# Design review: a minibinder against a Chloroflexota response regulatory domain

Target, a response regulatory domain-containing protein from Chloroflexota (possibly one domain of it): MSQITMNSLLALIIEDNDGISSLYEEALQVAGFTTQIVRDGQSAITALDETQPDLIVLDLNLPHVSGHYILRHLRASSNSKMADIPVIISTANNVMADAMRQELSENDYLLVKPVDIRQLQHMAKRILKIGS

Starting binder, 94 residues: MTAKEYVDFIEKATKEQQVKSYEQNMKGYPDGFDSIPKQLAEAEASGDEKEAKRLKEYRVRVKKSKVDFIKNLPDVFKRNMEFIKKLRERKLAQ

Co-folded model of the target and the binder:
Amino acid sequence: MSQITMNSLLALIIEDNDGISSLYEEALQVAGFTTQIVRDGQSAITALDETQPDLIVLDLNLPHVSGHYILRHLRASSNSKMADIPVIISTANNVMADAMRQELSENDYLLVKPVDIRQLQHMAKRILKIGS
Amino acid sequence: MTAKEYVDFIEKATKEQQVKSYEQNMKGYPDGFDSIPKQLAEAEASGDEKEAKRLKEYRVRVKKSKVDFIKNLPDVFKRNMEFIKKLRERKLAQ
């Protein structure tokens, strides 16, 4: 069977910890994503303007620009393609998840740290309906 | 770099970085944690006993969540390193 595909799915990883972001990248690449890593909120805003990711993995604690601001920026976009991108939010604990509950949309998903990267991979695949 | 070398590097770096990332998240939550001393002082100065109690209870919950994070970190770290090692070994064997 021959498969002709136009593009692979792009995952944008917004995480300032190189050890953590490398783990996320490896897991998502095996799931079939291409990946891009940005390490701070300013770079994240630039990347969102310059790319069209199919999935965002967002750490809330970023240098200079908070992850909460990035999420609000994304969801307030007048571009519906950006406003509806699914986001997996990496958060420190359930207390922080509860605190941001009013900011979440139906396309926002939470993982509580420390993140099990197998769970991250499976969640990404289910959200984008990839493979078995 | 071999899969074993990669896993060994990540093991050393990731434990410290995961603890640091947790601490930064707890410190840097923009509307909550870093501003709690100021919010509590304001609630006490205004006599808002309900808000002061809420903020004190929130601090207790956050402290417990840090304890739970540290307790869970070794198991999650071990599972992540085992998973990455398997992924790298399959990739290199191809």
């Amino acid at each position: 069977m021959s498969q002709i595909t136009m593009n692979s799915l792009l995952a944008l990883i917004i995480e300032d910890n190189d050890g953590i972001s490398s783990l996320y990248e490896e897991a998502l690449q095996v799931a079939g994503f291409t990946t891009q890593i940005v390490r701070d909120g300013q770079s994240a805003i630039t990347a969102l303007d310059e790319t069209q990711p199919d999935l965002i993995v967002l750490d809330l604690n970023l240098p200079h620009v908070s992850g909460h601001y990035i999420l609000r920026h994304l969801r307030a976009s007048s571009n519906s393609k950006m406003a509806d991108i699914p986001v997996i939010i990496s958060t420190a604990n359930n207390v922080m998840a509860d605190a941001m509950r009013q900011e979440l949309s139906e396309n926002d998903y939470l993982l509580v740290k420390p993140v099990d990267i197998r769970q991250l991979q499976h969640m990404a695949k289910r959200i984008l309906k990839i493979g078995s | 770099m071999t899969a074993k070398e990669y896993v060994d590097f990540i093991e050393k770096a990731t434990k410290e970085q995961q603890v640091k990332s947790y601490e930064q998240n707890m410190k840097g939550y923009p509307d909550g944690f870093d501003s709690i001393p100021k919010q509590l002082a304001e609630a006490e100065a205004s006599g808002d006993e309900k808000e002061a109690k809420r903020l004190k209870e929130y601090r207790v919950r956050v402290k417990k969540s840090k304890v739970d994070f540290i307790k869970n970190l070794p198991d999650v770290f071990k599972r992540n390193m085992e998973f990455i090692k398997k992924l790298r070994e399959r990739k290199l064997a191809q």

The binder starts with two helices against the target. Helix 1 reaches target L23, N61, A92 and M96. Helix 2 runs from target V95 and D98, along the K113–D116 loop, to I117, E26 and V30.

All structures and binding outcomes here come from a model, and none has been measured. Each candidate is compared with the parent sequence, the best design at that point. Substitutions always refer to the binder.

## 1. F69R

F69, in helix 2, rests against target K113 and P114. With arginine there, the candidate is predicted to bind more weakly and is not carried forward. It has no reliable pose, but a positive charge probably suits neither the nonpolar proline nor the neighbouring lysine.

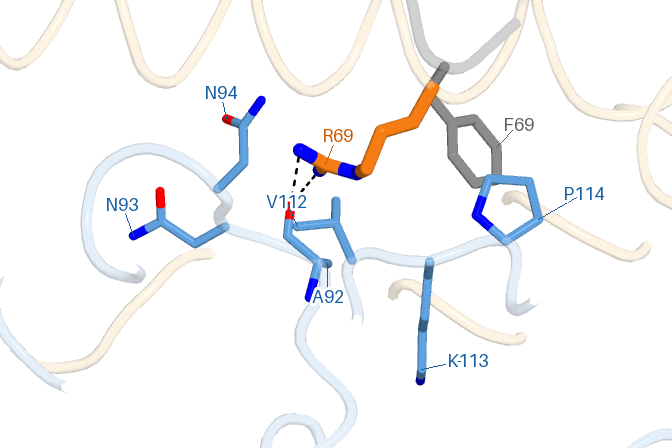
F69R near target V112, K113 and P114, with the old side chain in gray, the new one in orange and target residues in blue. In every panel, a dashed line is a polar contact in that particular model; a bond that most other predictions lack is treated as absent in the text.

## 2. Y22V/Y29N

Both tyrosines sit in helix 1, Y22 against target A92 and Y29 against target M96 and A99. The pair of substitutions is predicted to be harmful, and the model cannot place the binder with confidence. Smaller side chains may leave these nonpolar residues uncovered, though either change could be responsible.

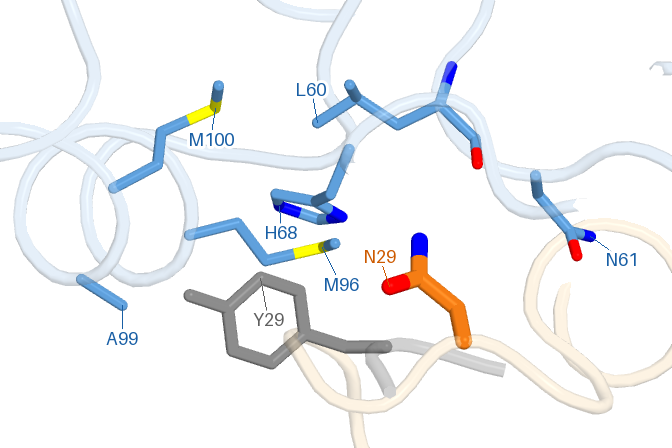
Y29N, laid onto the parent's pose, near target M96, A99 and M100.

## 3. R61F/R90S

In helix 2, R61 lies against target V95 and forms a salt bridge with D98, while R90 only grazes target V30. This candidate is predicted to bind much more weakly. No dependable pose emerges. Removing two positive charges near acidic parts of the target may contribute, but the cause is unresolved.

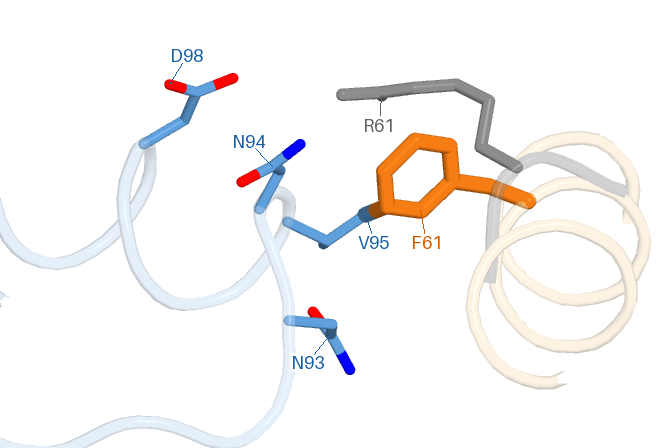
R61F beside target N94, V95 and D98.

## 4. I10H/Y29F

In helix 1, I10 touches target L23, and Y29 covers target M96 and A99. Together the substitutions are predicted to be harmless, with no gain, so the parent sequence stays. H10 makes no lasting contact, while F29 lies against target H68, M96 and M100. Set beside candidate 2, this suggests that a ring can serve at position 29 without the hydroxyl in this pose.

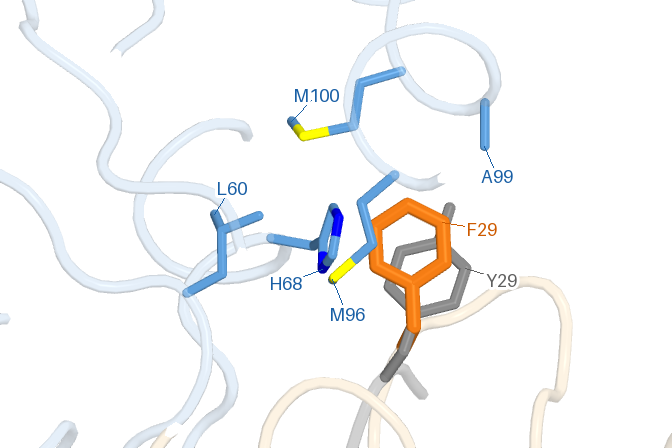
Y29F among target H68, M96, A99 and M100.

## 5. F83Y/L87E

Late in helix 2, F83 contacts target I117, R118 and Q121, and L87 contacts target E26 and V30. Predicted binding is essentially unchanged, and neither substitution is kept. Y83 still meets I117 and R118 and hydrogen-bonds to Q121. E87 keeps the leucine's partners but brings a negative charge close to E26, and binder R61 loses its salt bridge with target D98. Gains and losses may cancel.

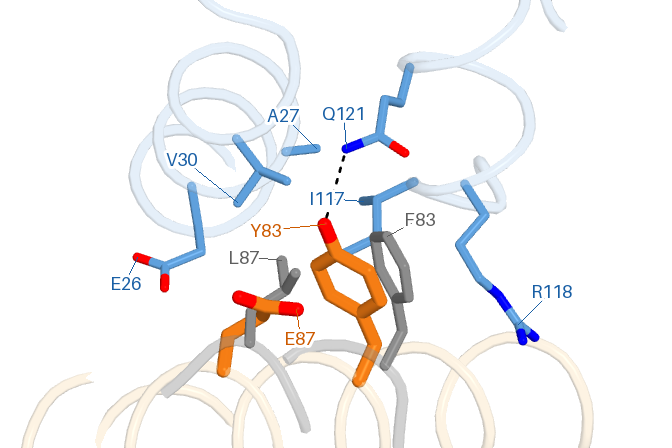
F83Y/L87E with target E26, V30, I117, R118 and Q121.

## 6. Q17N

Binder Q17, in helix 1, touches the target's N17, and the substitution shortens it by one methylene. The candidate is predicted to bind much more tightly and becomes the parent sequence.

The new asparagine rests on target I20, and the pose shifts. Binder Y6 and I10 gain contact with target S22, and binder P30 with target V95. Binder Y29 leaves target M96, F69 leaves K113, and F83 leaves R118, now sitting among L23, E26, A27, V30 and I117. The shorter amide probably lets helix 1 settle differently, so the benefit may be spread across the interface.

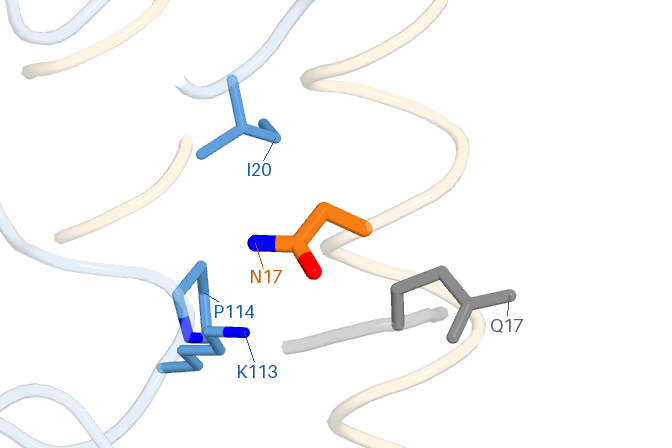
Q17N near target I20, K113 and P114, with the old binder laid onto the new pose.

## 7. N17K/R61K

Binder N17 now lies on target I20, and R61 pairs with target D98. Making both lysine is predicted to be very harmful. The binder adopts a different pose, with K17 touching target G19 and hydrogen-bonding to S22, and K61 touching target V95 without the salt bridge. A long side chain at 17 may undo the fit that asparagine allows, although the two effects are not separated.

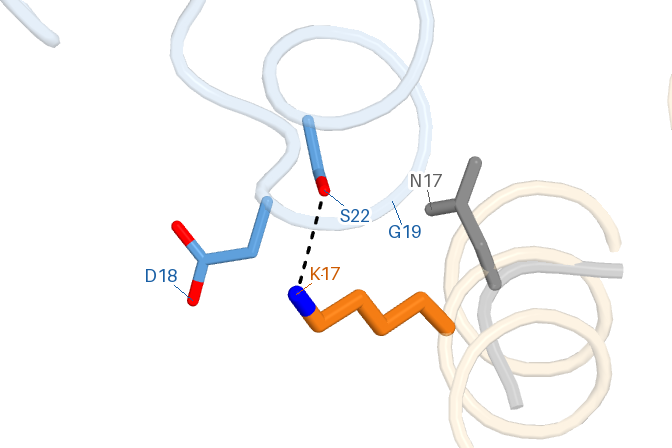
N17K near target D18, G19 and S22, with the old binder laid onto the new pose.

## 8. S21Y/S65Y

S21, in helix 1, sits against target K113 and P114 and hydrogen-bonds to the K113 backbone. S65, in helix 2, just brushes target N94. The double tyrosine candidate is predicted to bind far more weakly, and its placement is uncertain. Crowding is a plausible reason, especially at the closely fitted position 21, though neither change is tested alone.

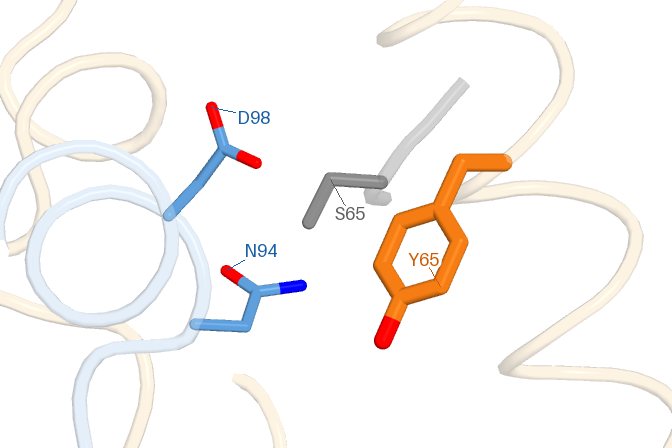
S65Y, laid onto the parent's pose, near target N94 and D98.

## 9. E82V

E82, in helix 2, has no persistent contact with the target. Valine is predicted to be harmless but no improvement, and the parent sequence stands. V82 makes no lasting contact either, which probably explains why the lost charge matters so little.

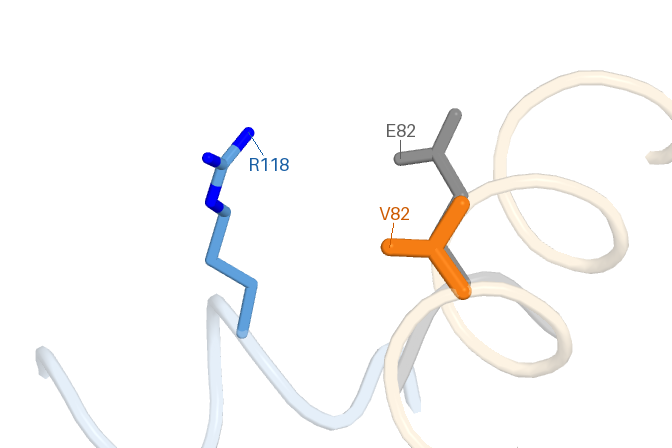
E82V with target R118.

## 10. E82D/F83E

E82 stays clear of the target, whereas F83 nestles among target L23, E26, A27, V30 and I117. Much weaker binding is predicted for this candidate.

D82 remains out of contact, and E83 touches only target I117 and R118. The pose shifts: binder Y6 loses target S22 and F9 loses D18 and G19, while binder T14, Y22 and N25 pick up target G19, A92 and N61, respectively. F83E is the likelier cause, since a carboxylate is a poor match for a mostly nonpolar patch bordered by E26.

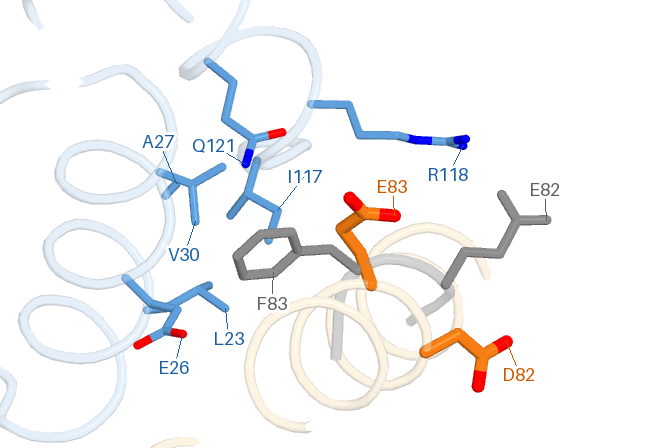
E82D/F83E with target L23, E26, A27, V30, I117 and R118.

## 11. L73F

L73, in helix 2, leans on target P114. Phenylalanine leaves predicted binding about where it was and is not adopted. It meets the same proline and finds no new partner, so either nonpolar side chain seems adequate.

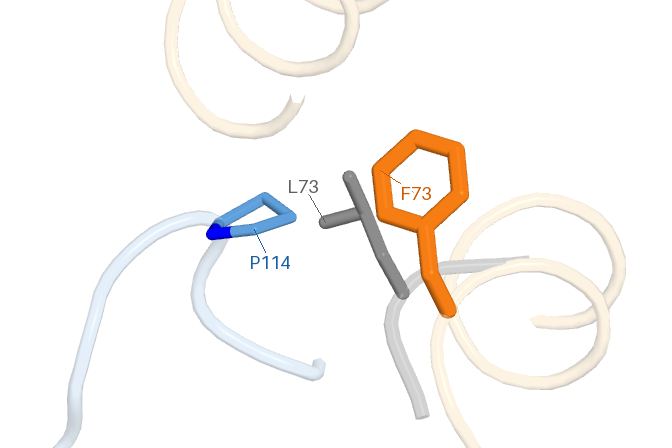
L73F beside target P114.

## 12. S65I/F69V

In helix 2, S65 skims target N94 and F69 contacts target P114. The combination is predicted to be neutral, leaving the parent sequence in place. I65 sits against N94, V69 only brushes that residue, and binder F77 gains contact with P114. These new contacts may make up for the missing ring. Candidate 1 may therefore suffer more from the arginine than from losing phenylalanine, although its parent differs.

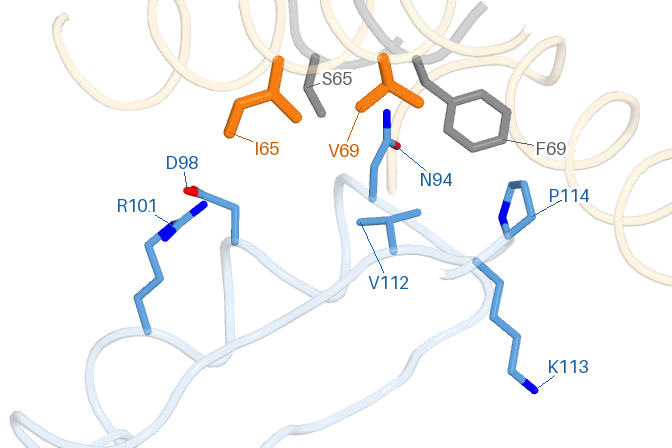
S65I/F69V near target N94, V112, K113 and P114.

## 13. R61Y/R79K

Both helix 2 arginines form salt bridges, R61 with target D98 and R79 with target D116. R79 also lies against target R118. The candidate is predicted to bind about as tightly as the parent sequence, which is retained.

Both bridges disappear. Y61 grazes target N94 and D98, K79 sits near the like charge of R118, and binder P30 loses target V95. Neither bridge appears essential, so losing the one at 61 is unlikely to explain candidates 3 and 7 by itself.

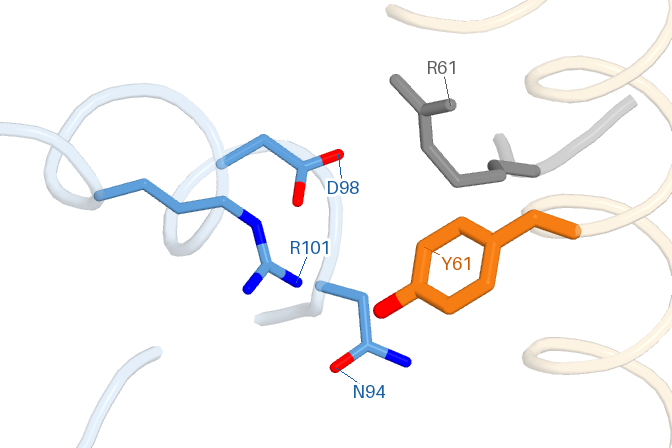
R61Y near target N94, D98 and R101.

## 14. I10M/N80D

I10, in helix 1, contacts target S22 and L23. N80, in helix 2, rests on target I117 and hydrogen-bonds to the backbone of V115 and I117. These substitutions are predicted to be strongly harmful, and no trustworthy pose is found. N80D is the more natural suspect, because aspartate cannot donate a hydrogen bond as the amide can, and it places a charge near target D116. A contribution from I10M cannot be excluded.

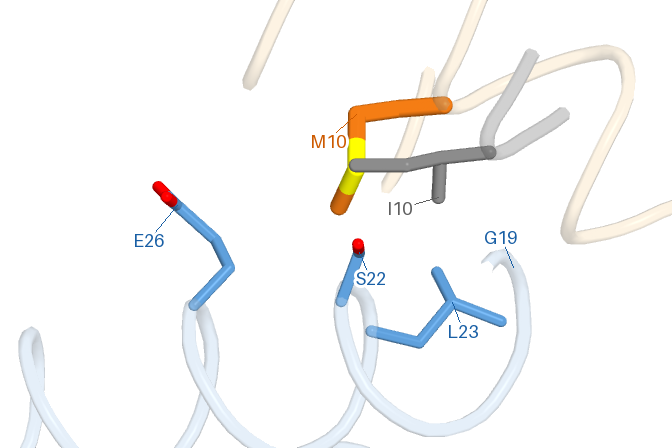
I10M near target G19, S22, L23 and E26.

## 15. P37A/Y58R

P37, in helix 1, has no stable target contact, and Y58, in helix 2, only brushes target V95. This candidate is predicted to bind more tightly and takes over as the parent sequence.

R58 hydrogen-bonds to the backbone of target V95 and forms a salt bridge with D98, while A37 stays out of contact. Binder Q24 and N25 close onto target A92, N25 with a backbone-to-backbone hydrogen bond, and binder P30 leaves V95. Arginine's reach and charge seem well suited to this acidic spot, but removing a helix proline may also help, so the credit belongs to the pair.

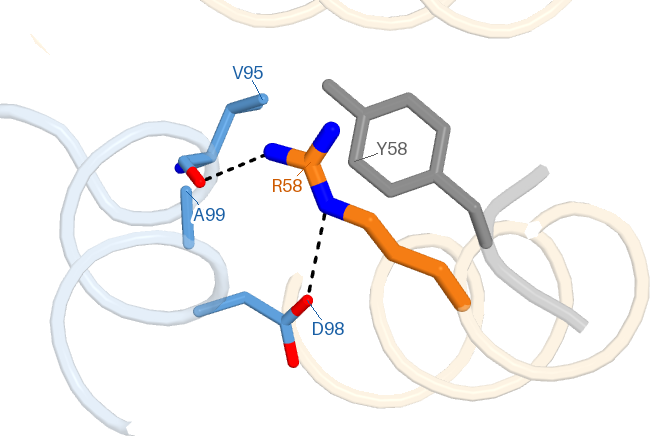
Y58R with target V95, D98 and A99.

## 16. F9Y

F9, in helix 1, lies over target D18 and G19. Adding a hydroxyl is predicted to be harmless, without benefit, and the parent sequence is kept. Y9 touches the same residues, suggesting that the ring provides the contact.

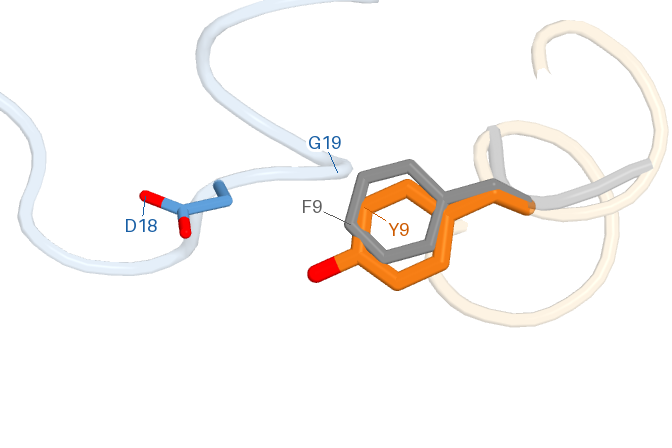
F9Y beside target D18 and G19.

## The resulting design

The best design is candidate 15, which carries Q17N/P37A/Y58R. It is predicted to bind much more tightly than the starting binder, and its interface is modelled with confidence.

Final sequence: MTAKEYVDFIEKATKENQVKSYEQNMKGYPDGFDSIAKQLAEAEASGDEKEAKRLKERRVRVKKSKVDFIKNLPDVFKRNMEFIKKLRERKLAQ

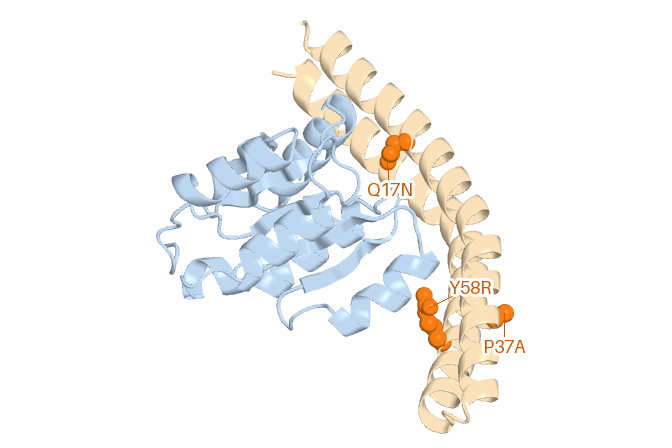
The whole final complex, with the target in pale blue, the binder in pale orange and the side chains that differ from the start as orange spheres.

## What the target wants

The predictions favor a helix 1 that fits closely along target D18–L23 and against the A92 and K113 loops. Asparagine at binder position 17, against target I20, has the clearest support, since Q17N alone gives a large predicted gain. Position 21 probably needs to stay small. Either phenylalanine or tyrosine serves at 9, and N25 supplies hydrogen bonds to the target backbone.

On helix 2, the predictions favor an aromatic ring at 83 for the patch around target L23, A27, V30 and I117, and an amide at 80 for the V115 and I117 backbone. A nonpolar side chain at 73 suits target P114, and arginine at 58, introduced with A37, suits target D98. The evidence at 21, 58, 80 and 83 comes from paired substitutions and is less certain. Position 82 has latitude, and the salt bridges from 61 and 79 appear dispensable.

The predictions argue against arginine at 69 and, more tentatively, against acids at 80 or 83, lysine at 17, tyrosines at both 21 and 65, and shrinking 22 and 29 together.